The target is a SURP motif domain-containing protein from Bilateria.

Target sequence: MPSIDVIQTPIEDGKLTTEEVPTTKPSIGIIYPPPEVRNIVDKTASFVARNGPEFENRIRQNEVNNPKFNFLQPTDAYHGYYQHKVEEFKQGRGTL

Starting nanobody, numbered sequentially along the chain like the target: EVQLVESGGGLVQAGGSLRLSCVASGISSDLLFMAWYRQPPGNERDWVATILGDLKFYADSVKGRFTVSRDNAKNTLYLQMNSLEPEDTATYYCWDILNDIWGQGTLVTVSS

Predicted structure:
Amino acid sequence: MPSIDVIQTPIEDGKLTTEEVPTTKPSIGIIYPPPEVRNIVDKTASFVARNGPEFENRIRQNEVNNPKFNFLQPTDAYHGYYQHKVEEFKQGRGTL
Amino acid sequence: EVQLVESGGGLVQAGGSLRLSCVASGISSDLLFMAWYRQPPGNERDWVATILGDLKFYADSVKGRFTVSRDNAKNTLYLQMNSLEPEDTATYYCWDILNDIWGQGTLVTVSS
């Protein structure tokens, strides 16, 4: 039978998450698309930012089989970049 | 060389109809993401309609009266304009959004 005394130093979880990251910089986890992909993503993001999430859902459903719009799916590598651009355009800071 | 050329503009009485054409020449896009804009005399260019794939979007001022469509076999974008009003008087432009190419415009004048 093991007889082990356990000495435990208190460890605080979650402390590392207190630092905010500037919103104008690319964050870790956003994959920057190549120019040809970036062009359609940026223009779609501008349209969605202006017209709202209802239009985004319509595009996603209608173009589900079109590879040029794969970035609208949450599983796509460029989806994070797309969401970032939508937010930039909503704030009036995006450029095409 | 890729170019967009609008045609079909002219003088029409209020209540009338016109169909504008926008022909892409040369090696063109598939016309996947296109728009119509118009510039009334002395005013800024205003959005009219957008086509994205098979989806169509319209400015509130033209909903129910204007229809955008595409014929890829002819490399042509259309704007069918019905129930025209004097406020529709403008130079109409097509825009290939993905390639950032504008046509030269076609003048539409709607008289009372």

None of these binders has been made or assayed; all structures and binding effects are computed predictions.

With Leu55 to Trp and Phe57 to Met, both in CDR2, the binder is predicted to bind less avidly. Leu55 originally rests against the target's Arg58, Ile59 and Asn62, and Phe57 against its Phe47 and Phe55. The variant cannot be placed reliably, so neither replacement can be singled out, and the starting sequence remains the current lead.

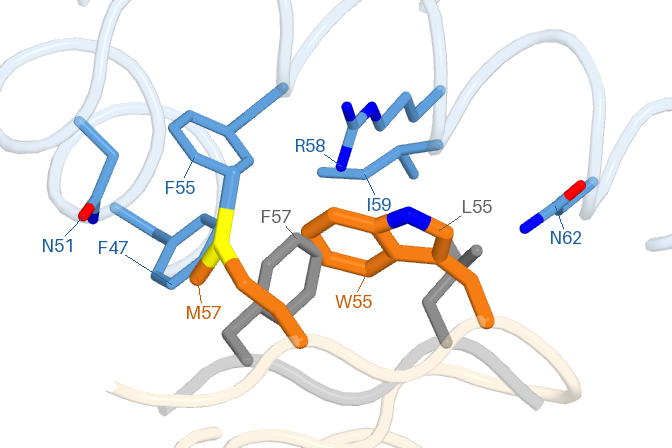
Leu55 to Trp and Phe57 to Met near target Phe47, Phe55, Arg58, Ile59 and Asn62, with old side chains gray, new ones orange and target residues blue. Throughout, dashed lines are the polar contacts of just the one model drawn; the description keeps to bonds found in a majority of the models.

My guess from the models is that Phe33 to Tyr in CDR1, together with Phe57 to Asn, leaves binding about unchanged. Both original rings touch the target's Phe47, and both replacements add polarity. No dependable pose emerges to explain the tie, and neither is kept.

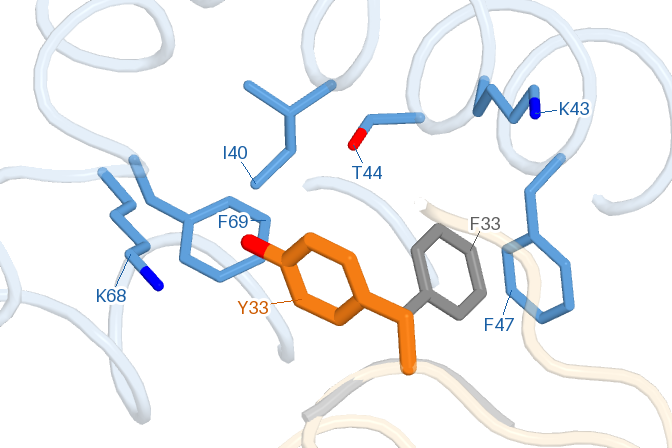
Phe33 to Tyr, overlaid on the earlier pose, near target Lys43 and Phe47.

Under Leu32 to Asn in CDR1 and Phe57 to Tyr, the predicted affinity hardly moves. The binder, however, docks differently. Residue 32 leaves the target's Phe69 and only grazes Phe47, while residue 57 exchanges Phe47 and Phe55 for Ile40 and Lys68. The tie therefore says little about the original site, and the current lead stands.

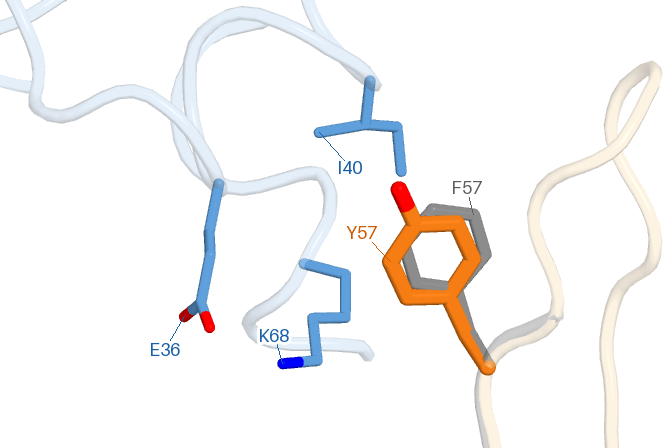
Phe57 to Tyr near target Glu36, Ile40 and Lys68, with the old binder overlaid on the new pose.

The next change, Leu55 to Asp, is predicted to loosen the binder's hold and is dropped. Although the target's Arg58 might seem a partner for an acid, no trustworthy pose results. The leucine's nonpolar contact with Arg58, Ile59 and Asn62 is probably worth more than a charge here.

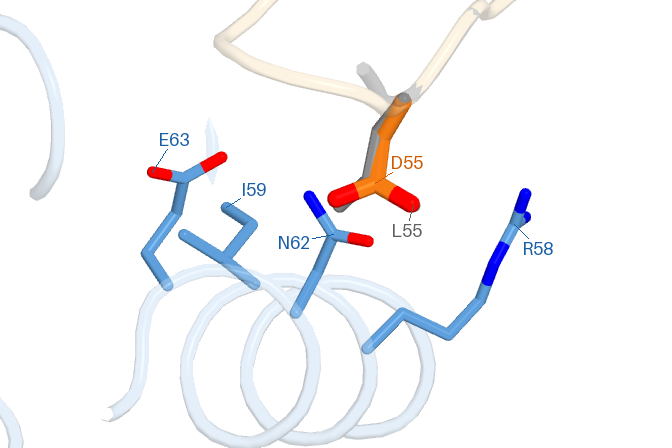
Leu55 to Asp, overlaid on the earlier pose, near target Arg58, Ile59, Asn62 and Glu63.

It seems from the predictions that Leu52 to Ile in CDR2, with Ile97 to His in CDR3, is favorable to binding, and this design becomes the current lead. Ile52 retains the target's Ile59 and Phe69 and also reaches Phe47, suggesting a better fit to this hydrophobic cluster. His97 keeps the backbone hydrogen bond to the target's Lys43 but loses the packing against it. That lysine now meets the binder's Leu98 and forms a salt bridge with its Asp100, while Leu32 gains target Lys68. The credit cannot be divided between the replacements.

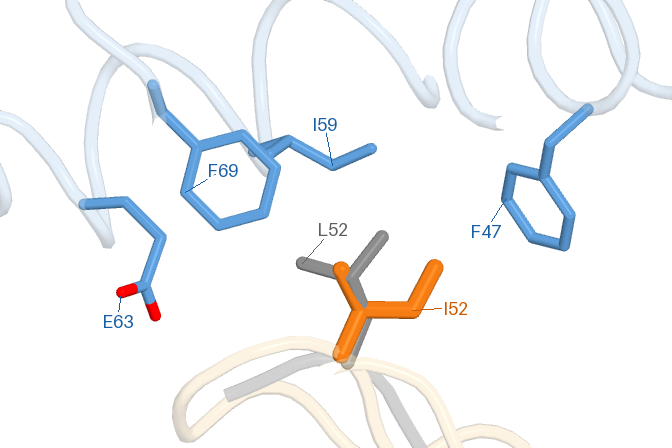
Leu52 to Ile among target Phe47, Ile59, Glu63 and Phe69.

In silico, Asp54 to Thr in CDR2 should raise affinity, and it is carried forward. The aspartate holds a negative charge close to the target's Glu63. Threonine preserves the backbone hydrogen bond to that residue and adds hydrogen bonds to Glu63 and Asn62. Either relief of repulsion or the new bonds could account for the gain.

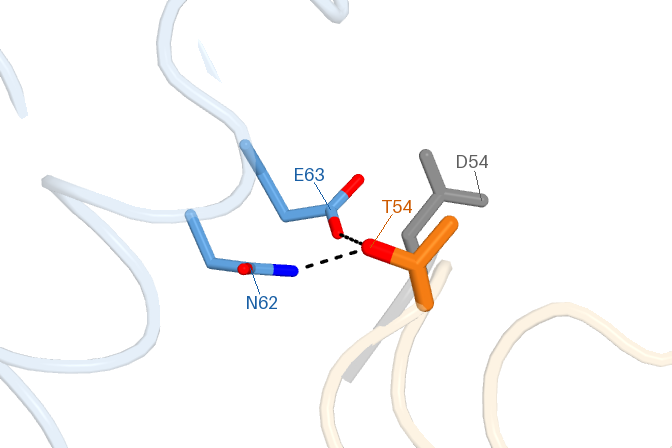
Asp54 to Thr beside target Asn62 and Glu63.

With Lys56 to Thr and Phe57 to Leu, the binder is predicted to bind more avidly, and both CDR2 replacements join the current lead. Residue 56 only brushes the target's Arg58 before and after, though threonine removes a positive charge from its vicinity. Leu57 gives up Arg58 but stays against the target's Phe47 and Phe55, so those contacts need no aromatic ring. The binder's Leu32 also gains target Ile40. Which replacement matters more is unresolved.

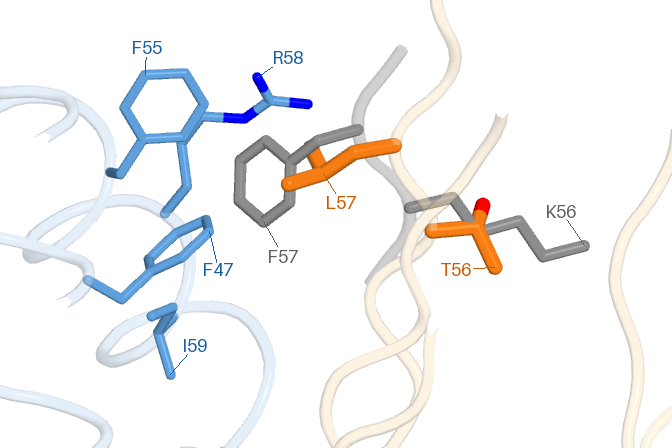
Phe57 to Leu and Lys56 to Thr near target Phe47, Phe55, Arg58 and Ile59.

My reading of the models is that Thr54 to Gly leaves binding much as it is, so threonine stays. Glycine loses the side-chain hydrogen bonds to the target's Asn62 and Glu63 but keeps the backbone bond to Glu63, and the binder's Leu55 adds another. This suggests that the earlier gain came mainly from removing the aspartate's charge.

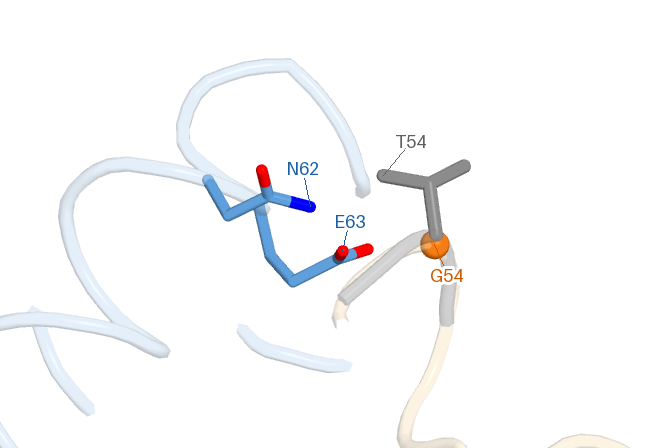
Thr54 to Gly beside target Asn62 and Glu63.

Under Leu55 to Val, the computed affinity moves upward, giving a new current lead. Valine keeps the target's Arg58, Ile59 and Asn62 and adds its Phe55. The binder's Thr56 gains a backbone hydrogen bond to Arg58 and Thr50 meets Phe47, although Leu32 loses Ile40. A shorter nonpolar side chain plausibly lets CDR2 settle closer to the target helix.

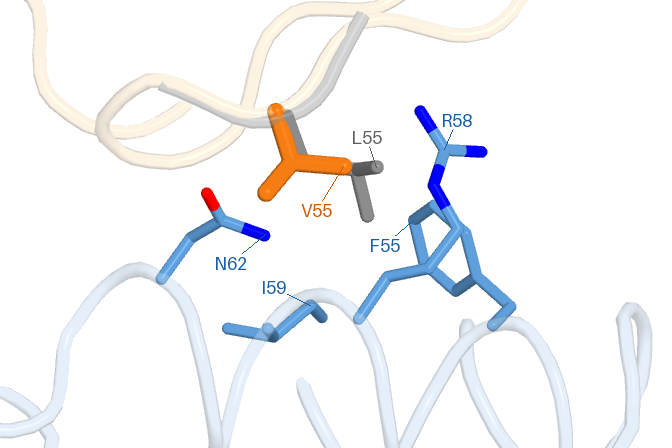
Leu55 to Val against target Phe55, Arg58, Ile59 and Asn62, with the old binder overlaid on the new pose.

The following change, Asp100 to Glu in CDR3, makes the modelled hold neither tighter nor looser and is not adopted. Either acid forms the salt bridge with the target's Lys43, so the extra length appears to offer nothing. Elsewhere, the binder's Leu32 regains Ile40 while Leu57 loses Phe47.

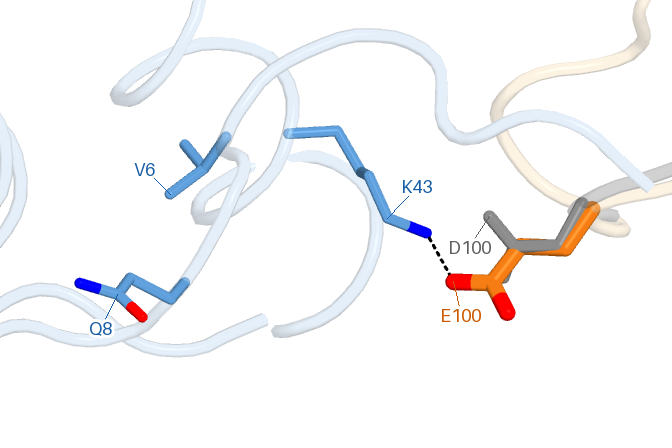
Asp100 to Glu near target Val6, Gln8 and Lys43.

It seems that Gly53 to Thr in CDR2 is strongly unfavorable to predicted binding, and glycine is retained. Where glycine scarcely meets the target's Glu63 and Phe69, threonine presses against both and hydrogen bonds to Glu63. Yet the binder's Ile52 loses Ile59, and Thr54 loses its backbone bond to Glu63. The added side chain probably displaces its neighbors, costing more than its own contacts repay.

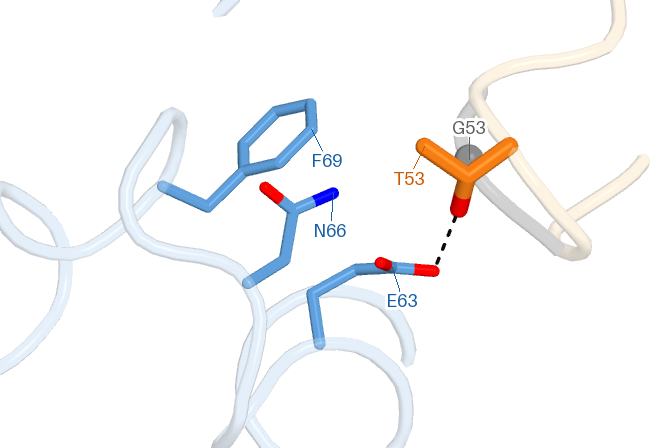
Gly53 to Thr near target Glu63, Asn66 and Phe69.

In silico, Ile52 to Lys should lower affinity sharply, so it is discarded. Isoleucine sits among the target's Phe47, Phe55, Ile59 and Phe69, whereas the lysine variant has no credible placement. Burying a charge among these nonpolar groups is the likely penalty.

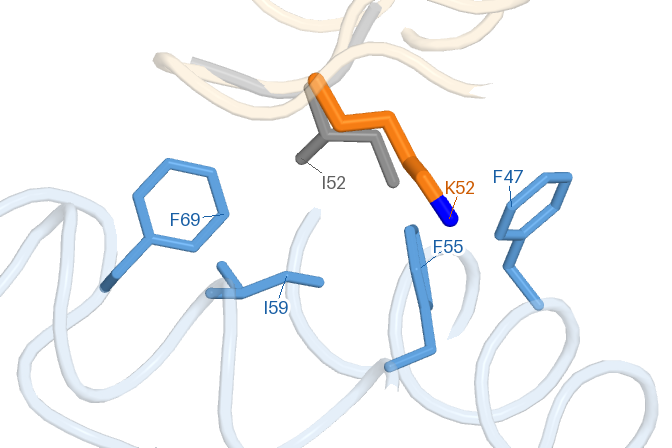
Ile52 to Lys, overlaid on the earlier pose, among target Phe47, Phe55, Ile59 and Phe69.

With Phe33 to Ile and Asp100 to Asn, the binder is expected to bind more avidly, and the pair enters the current lead. Phe33 lies against the target's Lys43 and Phe47, whereas Ile33 only skims these, Ile40 and Thr44. Asn100 gives up the salt bridge to Lys43. The pose shifts, bringing the binder's Leu32 onto Ile40, Thr54 onto Glu63 and His97 onto Phe47, while Leu57 leaves Phe47. Since both replaced residues make weaker contacts, the benefit may come from this reseating.

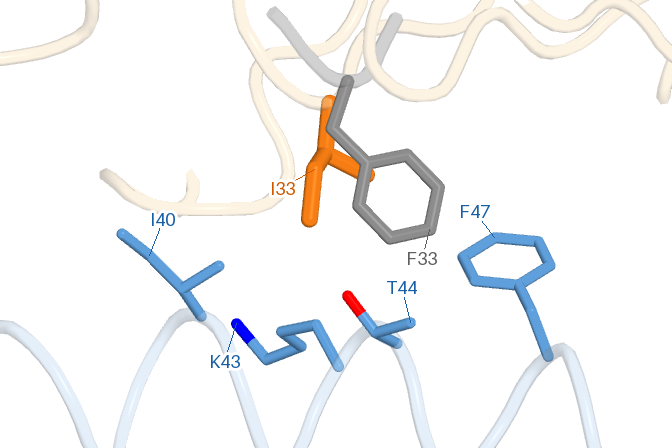
Phe33 to Ile near target Ile40, Lys43, Thr44 and Phe47.

My expectation is that Val55 to Trp with Thr56 to Tyr greatly weakens binding, and neither is kept. Valine fits against the target's Phe55, Arg58, Ile59 and Asn62, and Thr56 makes a backbone bond to Arg58. The aromatic pair yields no reliable pose. Crowding is a reasonable inference, although tryptophan at position 55 is again accompanied by another replacement.

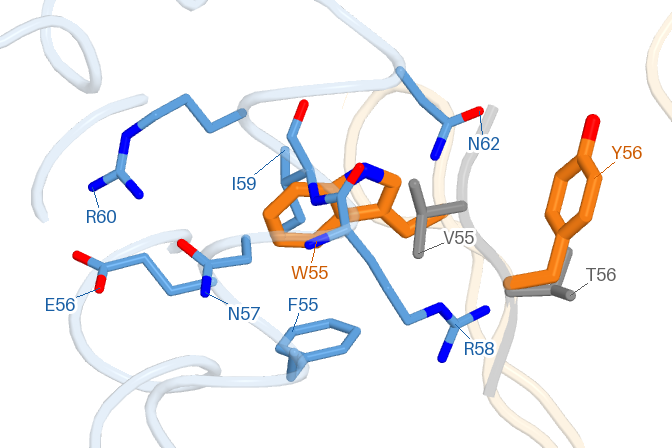
Val55 to Trp and Thr56 to Tyr, overlaid on the earlier pose, near target Phe55, Arg58, Ile59 and Asn62.

Under Val55 to Leu and Asn100 to Gly, the predicted affinity moves downward, and the current lead is unchanged. Leucine loses the target's Phe55, and glycine loses asparagine's faint contact with Lys43. The backbone bonds from binder Thr56 to Arg58 and His97 to Lys43 disappear, as does Thr54's packing against Glu63. This agrees with the earlier preference for valine, though glycine may share responsibility.

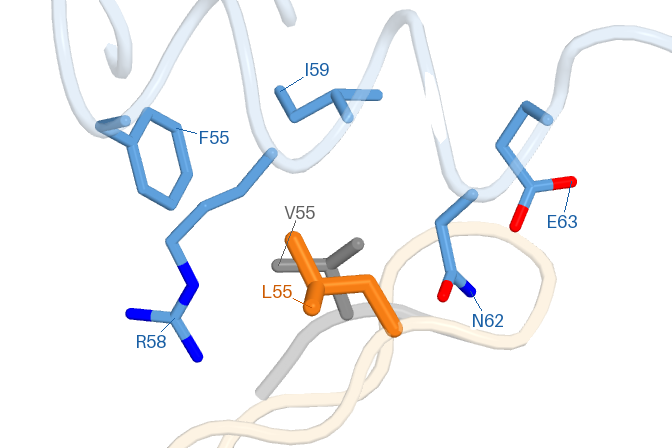
Val55 to Leu near target Phe55, Arg58, Ile59, Asn62 and Glu63.

A further change, Leu98 to Asn in CDR3, makes the computed hold far looser and is rejected. Leucine lies across the target's Asn39, Ile40 and Lys43 and forms a backbone hydrogen bond to Asn39. Asparagine keeps only a glancing contact with Asn39. The pose shifts, and the binder's His97 loses Phe47 while Ile33 gains Lys43. Leu98 thus appears to be a hydrophobic anchor for its loop.

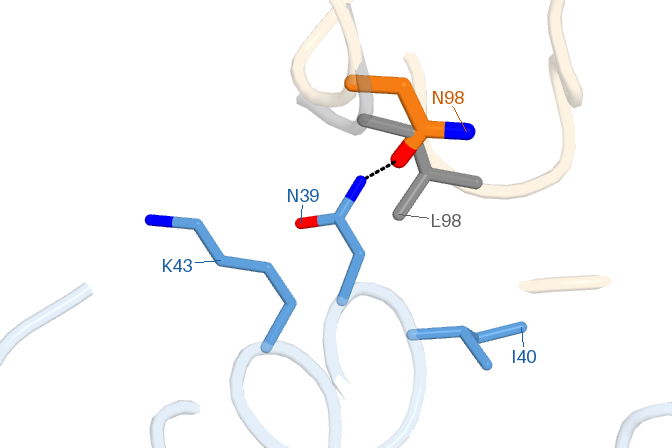
Leu98 to Asn near target Asn39, Ile40 and Lys43.

It seems that Ile52 to Val with Thr54 to Ile is inconsequential for predicted binding, and the pair is not retained. Val52 reaches the same hydrophobic cluster as isoleucine. Ile54 trades its side-chain interactions with the target's Glu63 for packing against Asn62 but keeps the backbone bond, and the binder's Leu57 gains Asn51. The hydroxyl at position 54 again looks dispensable.

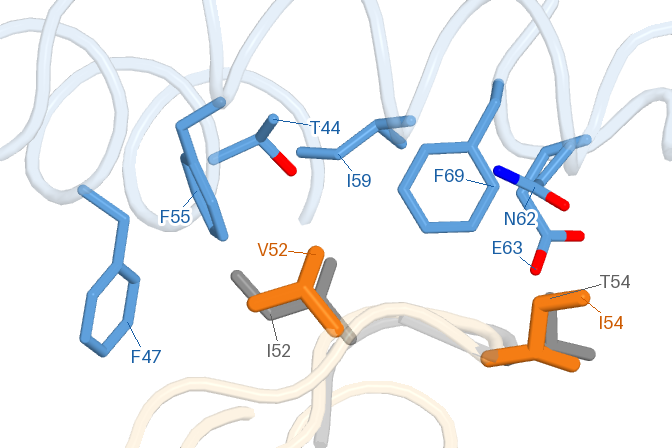
Ile52 to Val and Thr54 to Ile near target Phe47, Phe55, Ile59, Asn62, Glu63 and Phe69.

The best design overall carries Phe33 to Ile, Leu52 to Ile, Asp54 to Thr, Leu55 to Val, Lys56 to Thr, Phe57 to Leu, Ile97 to His and Asp100 to Asn. It is predicted to bind far better than the starting nanobody, through a confidently modelled interface.

Final sequence: EVQLVESGGGLVQAGGSLRLSCVASGISSDLLIMAWYRQPPGNERDWVATIIGTVTLYADSVKGRFTVSRDNAKNTLYLQMNSLEPEDTATYYCWDHLNNIWGQGTLVTVSS

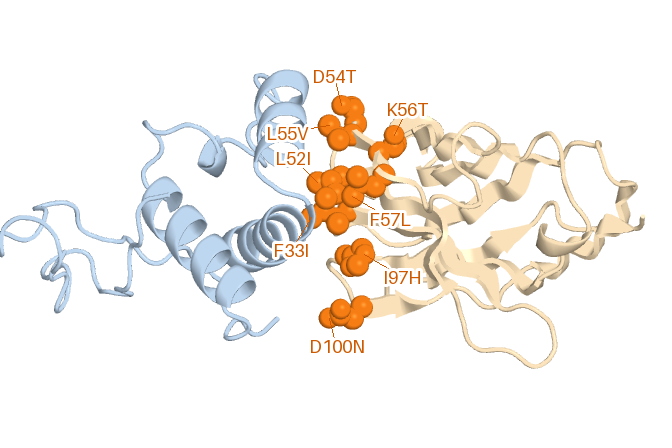
The final complex, with the target pale blue, the binder pale orange and side chains that differ from the start as orange spheres.

The predictions favor a binder that covers the target's Phe47, Phe55, Ile59 and Phe69 with compact aliphatic side chains: isoleucine or valine at binder position 52, valine at 55 and leucine at 57. They favor glycine at 53 and an uncharged residue at 54, beside the target's Glu63. In CDR3, Leu98 supplies a nonpolar anchor against the target's Asn39, Ile40 and Lys43, while His97 meets Phe47 and makes a backbone bond to Lys43. In CDR1, Leu32 covers the target's Ile40, Lys68 and Phe69, and Asp30 forms a salt bridge with Lys68, though its value is untested. The salt bridge from binder position 100 appears optional. The models disfavor lysine at 52, threonine at 53, an acid at 54 or 55, bulky aromatics across 55 and 56, and polar asparagine at 98.